Q: The target is an Rrf2 family transcriptional regulator from Planctomycetota, and the binder is an 85-residue minibinder.
Target sequence: MKISRSTGYALVAVGYVAQHYRDGAVLASRVSKQYGIPLEYLLKILQQLVRANVLRSKRGPRGGFFLARPAEGITLLEIIEAVDGPLFSHLQLAEQTNNEPFSLKMEKVCRTATEKVRDIFSQAKLSEIMGE
Starting binder sequence: DAREEFKEEMLEILEELIKALDEAKEENENLDEDEYYEVKEELQDVADELREVDIDDPDEFFEVLIDFYFAAIEAIEFLIEIAED

This is the structural model for those sequences.
């Protein structure tokens, strides 16, 4: 499965919002200019993050985006999955291997590595990564 | 420090993935060698970035964490393709 550019953009967008939340709601245009993300594309990503309860939006002259929950309650895995769906849900193990010893060994290595990567991102709180 | 702990865990995963790639190359004659070298080089580059990152700079750390995500995913997907073959 192909890893989307949207995941990288989502991570940097949430990071930017977390860092500038104290100055009021963050305008999408600010994030777009900071990271060179086309605004129309960024707005679609931000909508996905709102649907996932990572961000909230507010309309009006003081509108923009802000964290929907405290940074201590948001994980990096949530941000990734808001854009790409469940991490590694596309793995097709066991049923598609030829059951040779090497194939089974690689399947186990892949499963172990996948679990470790998922564990890191599920435990990585936004506050712990972006805190100063 | 949480960032230091994340750094050490990421380095361990990168080393395990590099080891798995090397084992796959030795045991699989039909492995795509060009992709193997590209994937391995990226893992090594991210490991070097992690070793050099200023963990007290959250922006710098976050950028390296993103690089780790993409490098690890690409390596895992490559190994899955080998296992399916």
């Amino acid at each position: 499965m192909k890893i989307s550019r949207s995941t990288g953009y989502a991570l940097v967008a949430v990071g930017y919002v977390a860092q500038h939340y104290r100055d009021g709601a963050v305008l999408a245009s600010r994030v777009s200019k900071q990271y060179g993300i086309p605004l129309e594309y960024l707005l679609k990503i931000l909508q996905q993050l709102v649907r996932a309860n990572v961000l909230r939006s507010k309309r009006g002259p003081r509108g923009g985006f802000f964290l929907a929950r405290p940074a201590e309650g948001i994980t990096l895995l949530e941000i990734i999955e808001a854009v790409d769906g469940p991490l590694f849900s596309h793995l097709q193990l066991a049923e598609q291997t030829n059951n040779e010893p090497f194939s089974l060994k690689m399947e186990k290595v892949c499963r172990t590595a996948t679990e470790k990567v998922r564990d890191i991102f599920s435990q990585a709180k936004l506050s712990e990564i972006m805190g100063e | 420090d949480a960032r230091e702990e994340f750094k050490e865990e990421m380095l361990e995963i990168l080393e395990e993935l590099i080891k798995a790639l090397d084992e796959a190359k030795e045991e699989n004659e039909n492995l795509d060698e060009d992709e193997y070298y590209e994937v391995k080089e990226e893992l090594q580059d991210v490991a070097d970035e992690l070793r050099e990152v200023d963990i007290d700079d959250p922006d710098e750390f976050f950028e390296v964490l993103i690089d780790f995500y993409f490098a690890a995913i690409e390596a895992i997907e490559f190994l899955i393709e080998i296992a399916e073959d």
Structures and binding changes here are all computed, the changes coming from a model that scores predicted interfaces; nothing is measured. The first candidate carries the mutations E5R and P58G. Is it worse at binding the target than the starting design?

A: No, it is predicted to be better, and it becomes the current lead. E5, in helix 1 of the binder, has no steady contact with the target, whereas R5 hydrogen-bonds to the target's Q123. P58, in helix 3, packs against M130 and E132; G58 only grazes I129 and G131. The binder's F6 also gains packing on I120. The new polar contact may outweigh the packing lost at 58, but the two mutations come together, so neither can be credited alone.

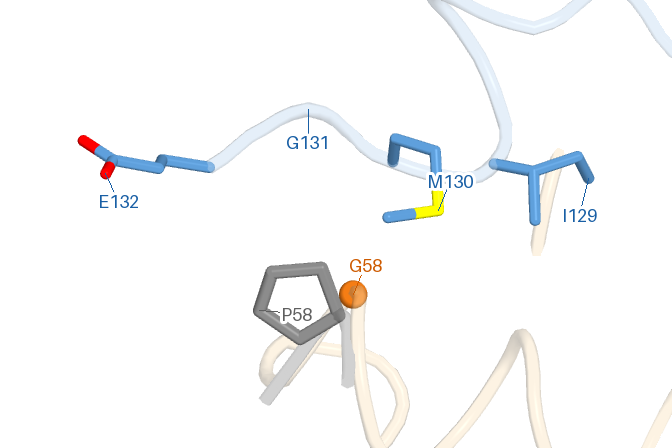
P58G in close-up, with the old side chain gray, the new one orange and target residues I129, M130, G131 and E132 blue. Only one of the repeated predictions is pictured each time, with dashes for its possible hydrogen bonds; the text follows the consensus of the predictions, so the two can differ.

Q: Next, E77N with E84H, both in helix 3. How does this pair affect the binder compared with the current lead?

A: It probably matches it, so the lead stays as it was. E77 has no steady contact, while N77 hydrogen-bonds to the backbone of the target's M1 and packs on it. At 84, glutamate's light touches on A94 and T97 give way to an equally light one from histidine on E107. The contacts alone don't explain why the new bond at 77 brings no predicted gain.

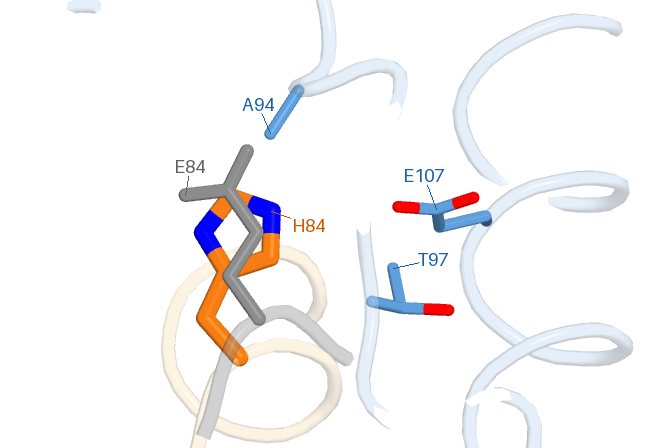
E84H in close-up, with target residues A94, T97 and E107.

Q: Now three mutations: N28H in the loop after helix 1, plus F62L and E84H in helix 3. Do they reduce the binder's affinity for the target?

A: No, affinity is predicted to increase, and this candidate is the new lead. N28 only brushes the target's F102, while H28 packs on it, one aromatic ring against another. L62 keeps F62's contacts with L11, I129 and M130 but gives up L76. H84 now packs on Q96 and hydrogen-bonds to E107, where E84 made only slight contact. A plausible reason is that histidine suits E107 better than a like-charged glutamate does, though the three changes can't be separated.

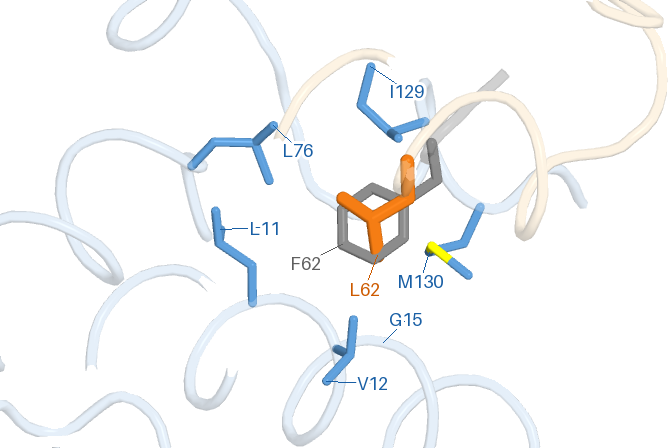
F62L in close-up, with target residues L11, V12, G15, L76, I129 and M130.

Q: R3A, F6M and E12A all fall in helix 1. Would this candidate be preferred over the current lead for engaging the target?

A: No; neither is predicted to bind better, and the lead is kept. R3 hydrogen-bonds to the backbone of E128 and E12 forms a salt bridge with K116; both alanines lose those contacts. M6 still packs on A124 and I129, trading Q123 for I120. Keeping a hydrophobic side chain at 6 may soften the polar losses, but the combination could also hide opposing effects.

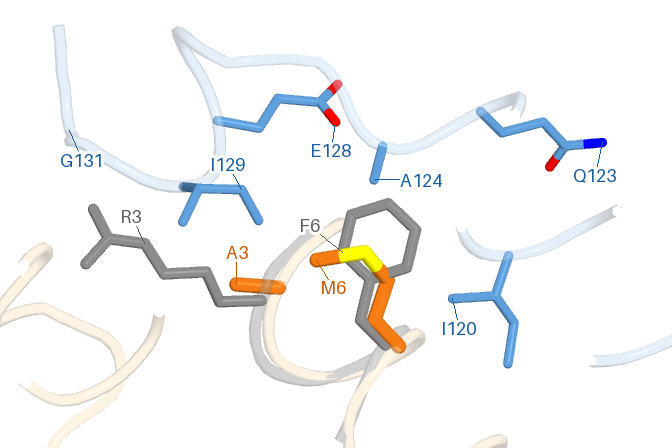
F6M and R3A in close-up, with target residues I120, Q123, A124, E128, I129 and G131.

Q: E12R and A24E change helix 1, and I73E changes helix 3. Is it correct to say that this candidate outperforms the current lead?

A: Incorrect; performance is predicted to be on par, and the lead is unchanged. R12 loses E12's salt bridge with K116, as expected when two positive charges face each other. E24 packs on M106 instead of F102. I73 packs on I3 and F88; E73 keeps F88 and adds packing and a hydrogen bond to H90, but sits near the like-charged D84. These gains and losses may roughly cancel.

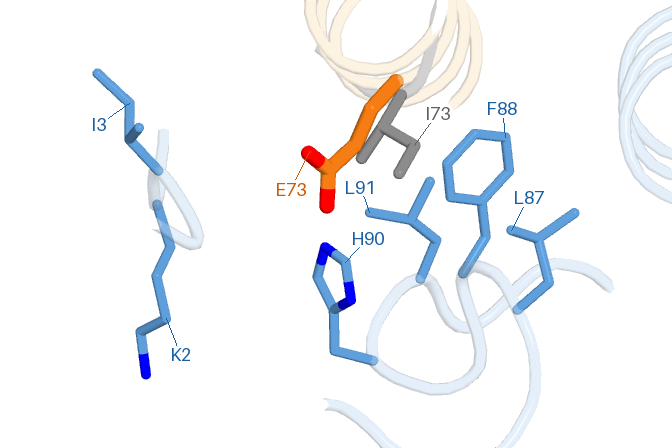
I73E in close-up, with target residues K2, I3, L87, F88, H90 and L91.

Q: E23Q is in helix 1 and I80V in helix 3. Is this candidate worse at binding the target than the current lead?

A: No, it is predicted to be equivalent, so the lead stands. E23 has a salt bridge with the target's K105; the uncharged Q23 only skims F102, K105 and M106. V80 keeps I80's packing on L93 and C110 but drops L91, as a shorter side chain might. Neither loss shows up as a predicted cost in this pairing.

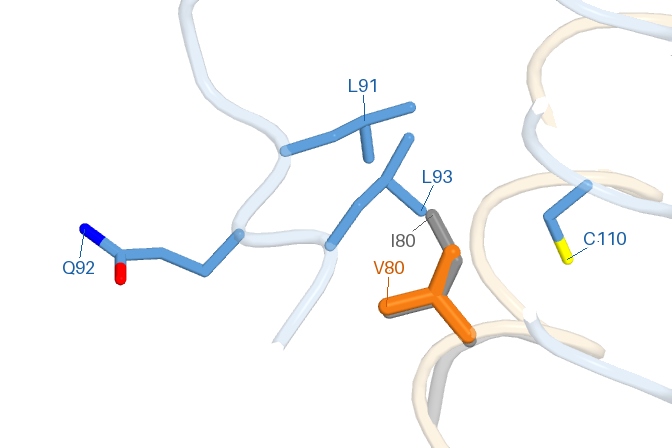
I80V in close-up, with target residues L91, Q92, L93 and C110.

Q: Consider A20L in helix 1 with L62E and E77R in helix 3. How does this trio affect the binder compared with the current lead?

A: It probably underperforms badly, a large predicted drop, and is dropped. L62 packs on the target's L11, I129 and M130; E62 is left against V12 and M130. L20 moves from M106 to V109, and R77 only grazes M1 and L91, where E77 packed. Placing a charge among hydrophobic residues at 62 is a likely contributor, though this candidate doesn't isolate it.

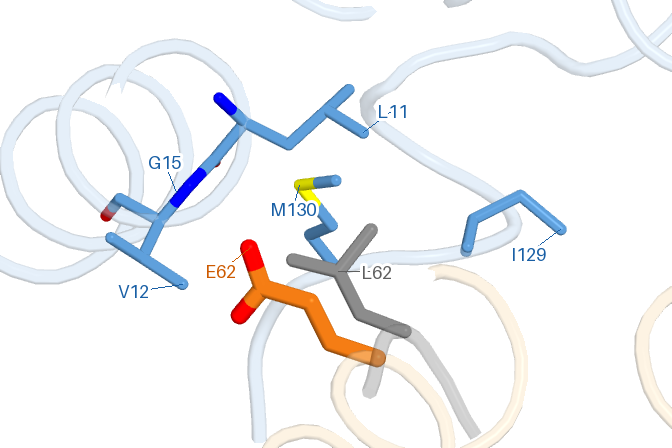
L62E in close-up, with target residues L11, V12, G15, I129 and M130.

Q: L62V and I66L are both in helix 3. Do they reduce the binder's affinity for the target?

A: Yes, affinity is predicted to decrease, and the lead is retained. V62 holds on to L11 but loses I129 and M130, and L66 keeps L11 but loses G8. Nearby, F61 also lets go of I129. Valine is smaller than leucine and may simply not reach as much of this surface, but the share owed to I66L is unknown.

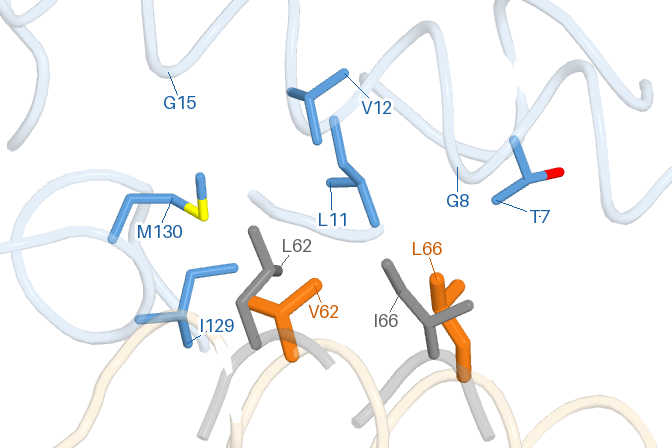
L62V and I66L in close-up, with target residues T7, G8, L11, V12, G15, I129 and M130.

Q: The next candidate has I73L, E74V and A83N, all in helix 3. Would it be preferred over the current lead?

A: No; neither is predicted to bind better, and the lead remains. L73 keeps I3 but loses F88. Position 74 merely touches I3 with either residue. A83 hydrogen-bonds to S103 through its own backbone; N83 uses its side chain to bond to the backbone of S103, and packs on S103 and M106. That replacement may offset packing lost elsewhere, including A24 and H28 on F102.

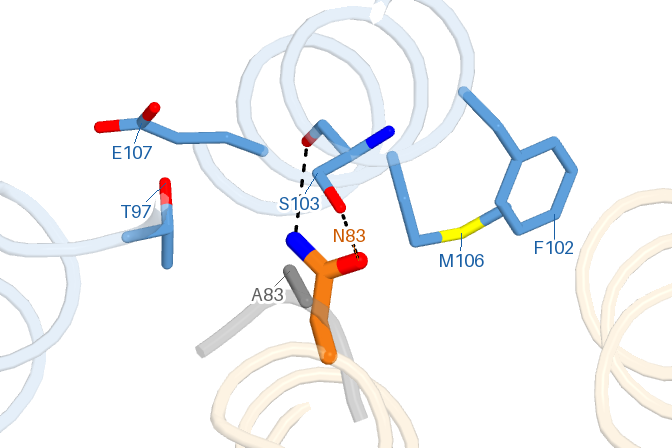
A83N in close-up, with target residues T97, F102, S103, M106 and E107.

Q: R3H and A20K are both in helix 1. Is it correct to say that this candidate outperforms the current lead in binding the target?

A: Incorrect; it is predicted to perform on par, and isn't carried forward. H3 still hydrogen-bonds to the backbone of E128, adds I129, and packs on I129 too. K20 packs on V109 where A20 packed on M106. Histidine can still offer a polar side chain at position 3, which may be why little changes.

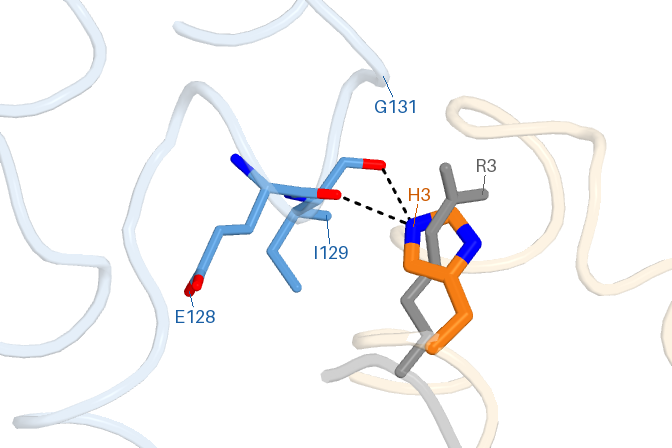
R3H in close-up, with target residues E128, I129 and G131.

Q: I82V and H84N sit close together near the end of helix 3. Is this candidate worse at binding than the current lead?

A: No, it is predicted to be equivalent, and the lead holds. V82 packs on the target's F102 just as I82 does, both being hydrophobic. N84 gives up H84's packing on Q96 and hydrogen bond to E107 for a light touch on Q92. The contacts lost at 84 therefore seem to carry little predicted weight here.

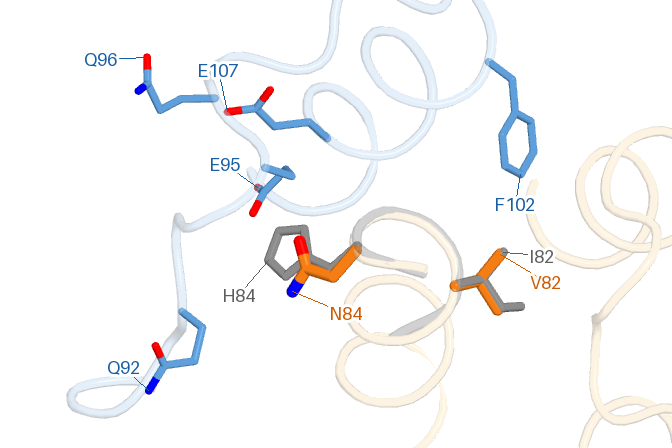
H84N and I82V in close-up, with target residues Q92, E95, Q96, F102 and E107.

Q: E27D is in helix 1 and E77R in helix 3. How do they affect the binder compared with the current lead?

A: The candidate probably matches the lead, which stays in place. D27 still packs on F102 and keeps the same charge. E77 packs on M1 and L91, while R77 has no steady contact. With no predicted penalty, E77's packing looks dispensable in this setting.

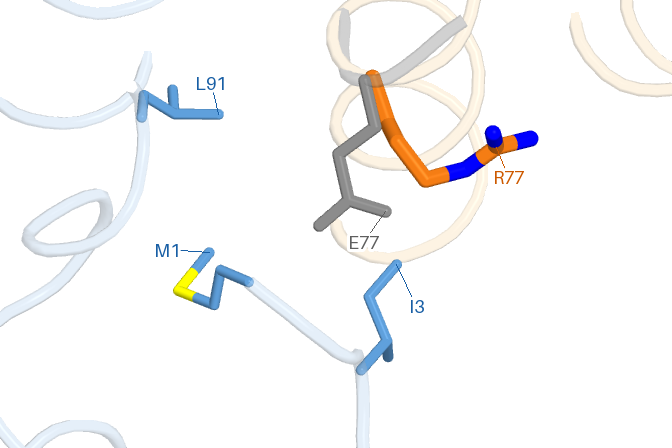
E77R in close-up, with target residues M1, I3 and L91.

Q: E23Q returns, now with H84R. Does the pair reduce the binder's affinity for the target?

A: No, affinity is predicted to hold steady, and the lead is unchanged. Q23 swaps the salt bridge with K105 for packing on the same residue. R84 loses Q96 and E107 and only skims L91, L93 and E95. Both positions may be peripheral enough to tolerate such swaps.

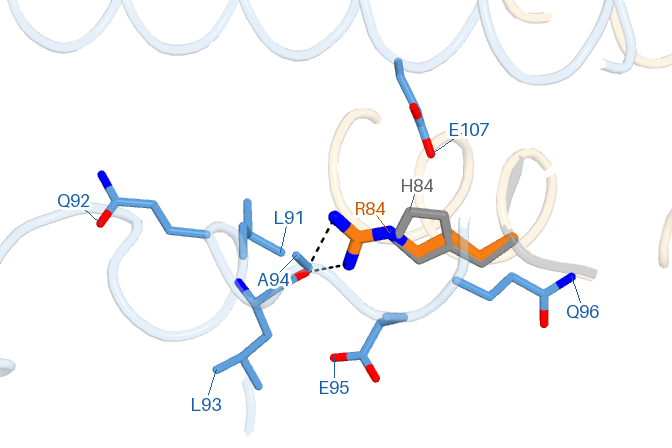
H84R in close-up, with target residues L91, Q92, L93, A94, E95, Q96 and E107.

Q: F70Y and I80F are both in helix 3. Would this candidate be preferred over the current lead for engaging the target?

A: Yes, it is predicted to bind better, and it becomes the new lead. F70 packs on I3, S4 and G8. Y70 still packs on I3 and G8 and also hydrogen-bonds to the backbone of S4 and G8. F80 keeps L91 and C110 and exchanges L93 for A94. Tyrosine's hydroxyl, which phenylalanine lacks, plausibly helps by adding polar contacts to the packing, but I80F arrives with it and may contribute.

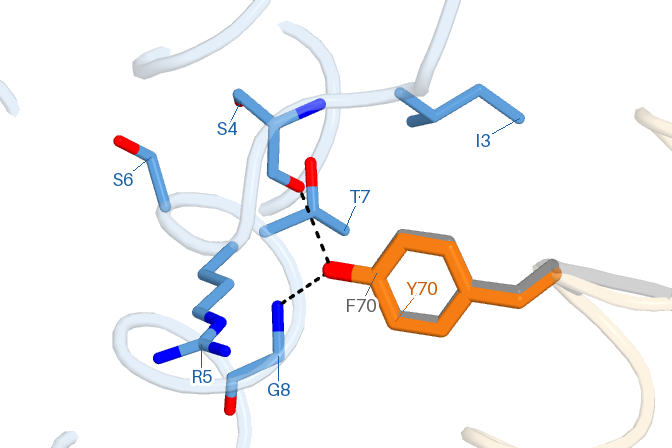
F70Y in close-up, with target residues I3, S4, R5, S6, T7 and G8.

Q: R3M and E23W change helix 1, and Y69I changes helix 3. Is it correct to say that this candidate outperforms the current lead?

A: Incorrect; it is predicted to underperform, and the lead is kept. M3 packs on E128 and I129 but loses R3's hydrogen bonds to the backbone of E128, I129 and G131. W23 packs on F102, K105 and M106 in place of the salt bridge with K105. I69 keeps I80 and F121 but loses Y69's packing on T7 and L87. The smaller, non-aromatic side chain at 69 may be part of the problem, though the trio doesn't settle it.

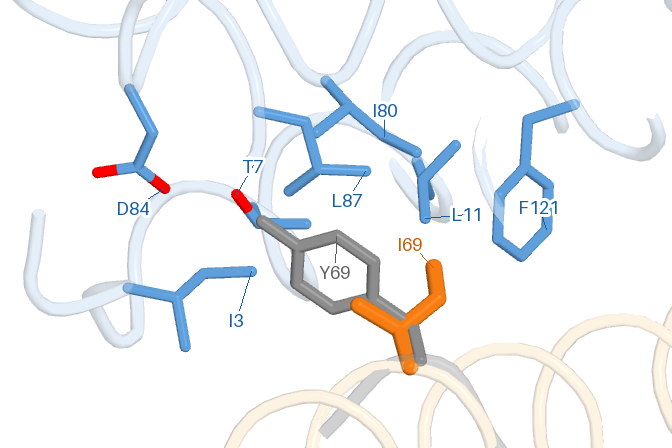
Y69I in close-up, with target residues I3, T7, L11, I80, D84, L87 and F121.

Q: E42Q is in helix 2 and D57N in the loop before helix 3. Is this candidate worse at binding the target than the current lead?

A: No, it is predicted to be equivalent, so the lead stays. Neither position has a steady contact with the target before or after. Removing two negative charges away from the interface seems to matter little, even though A20's packing on M106 is lost.

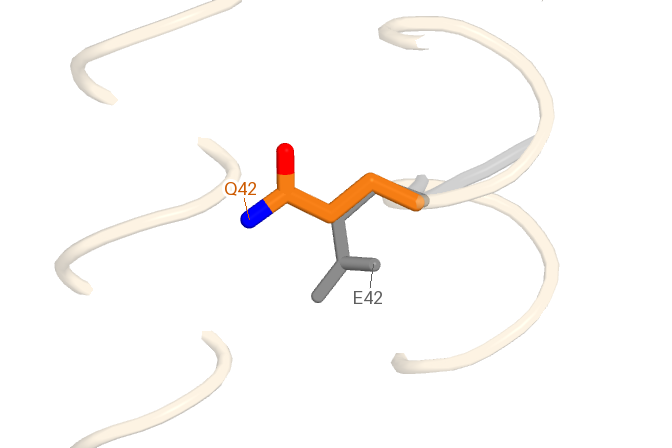
E42Q in close-up, with no target residue near enough to be drawn.

Q: E74N and E77N are both in helix 3. How do they affect the binder compared with the current lead?

A: They probably leave it level with the lead, which isn't replaced. N74 grazes I3, where E74 grazed K2 as well. In this lead E77 hydrogen-bonds to the target's H90 and packs on it; N77 keeps the bond and loses the packing. Y69 also gains a hydrogen bond to D84. Asparagine is shorter but still polar, which may be enough at 77.

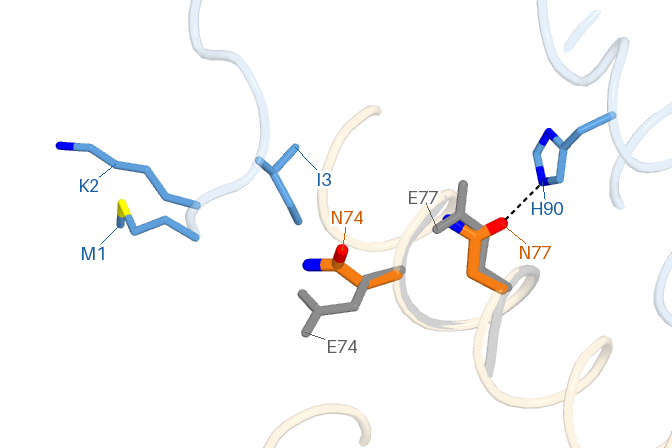
E77N and E74N in close-up, with target residues M1, K2, I3 and H90.

Q: I73V comes with E74N, again in helix 3. Does this reduce the binder's affinity for the target?

A: No, affinity is predicted to stay steady, and the lead remains. V73 packs on I3 and F88 just as I73 does, and N74 touches M1, K2 and I3 only lightly. Swapping one branched hydrophobic side chain for a slightly smaller one probably changes too little to register.

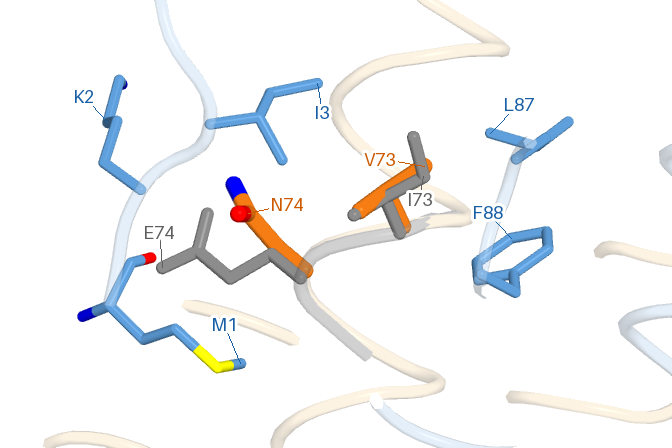
I73V and E74N in close-up, with target residues M1, K2, I3, L87 and F88.

Q: F6L is in helix 1 and D59M at the start of helix 3. Would this candidate be preferred over the current lead?

A: No; neither is predicted to bind better, and the lead is kept. L6 packs on I120 and A124 but loses Q123 and I129. D59 barely meets Q19 and M130, while M59 packs on V12, G15, Q19, Y35 and M130. That added packing may be offset by losses elsewhere, including R3's hydrogen bond to the backbone of E128 and L65's packing on L76.

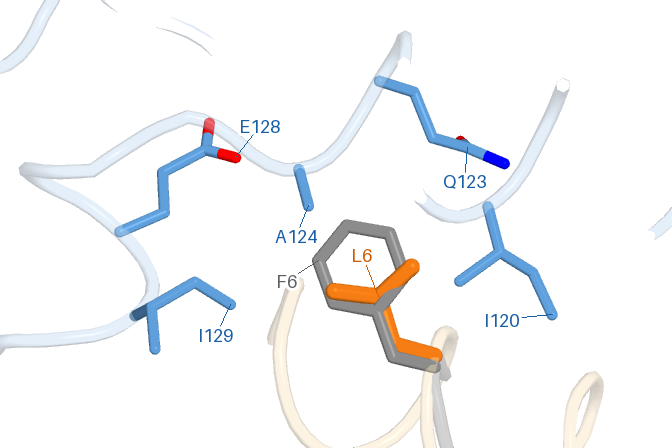
F6L in close-up, with target residues I120, Q123, A124, E128 and I129.

Q: Which design ends up best overall?

A: The candidate that brought in F70Y and I80F. It differs from the start by E5R, N28H, P58G, F62L, F70Y, I80F and E84H, and is predicted to bind far better than the starting design.
Best binder sequence: DARERFKEEMLEILEELIKALDEAKEEHENLDEDEYYEVKEELQDVADELREVDIDDGDEFLEVLIDFYYAAIEAIEFLFEIAHD

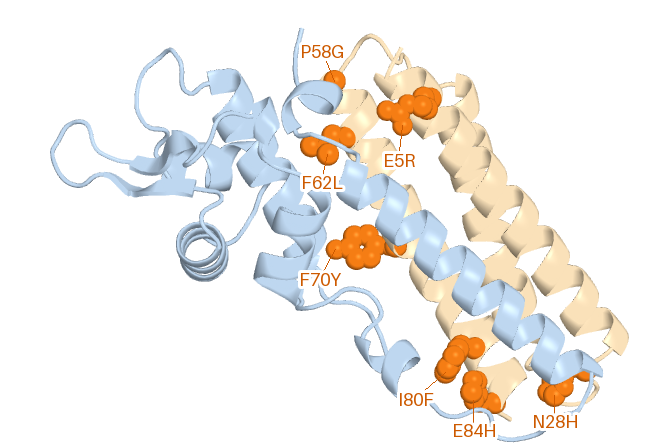
The whole complex, with the target pale blue, the binder pale orange and the side chains that differ from the start as orange spheres.

Q: What does this target want from a binder?

A: The predictions favor a hydrophobic face on helix 3, supported by helix 1. Position 62 wants an uncharged side chain of about leucine's size against L11, I129 and M130: candidates with glutamate or valine there fall behind, though never with that change alone. Position 69 is best left as tyrosine, whose packing spans T7, I80, L87 and F121; the one candidate with isoleucine there does worse, in company. Tyrosine at 70 and phenylalanine at 80 are favored as a pair, the first combining packing with hydrogen bonds to the target's backbone. Arginine at 5 and histidine at 28 also belong to winning combinations, without separate proof.

Other positions look forgiving. Position 73 accepts leucine, valine and even glutamate, and position 6 accepts methionine or leucine, with no predicted loss in the mixtures tried. The salt bridge from E23 to K105 can give way to glutamine, and 77 and 84 tolerate several polar or charged residues. What to avoid, then, is a charge or a shortened side chain at 62, and probably the loss of the aromatic ring at 69. Extra contacts are no guarantee either: methionine at 59 adds many without a predicted gain.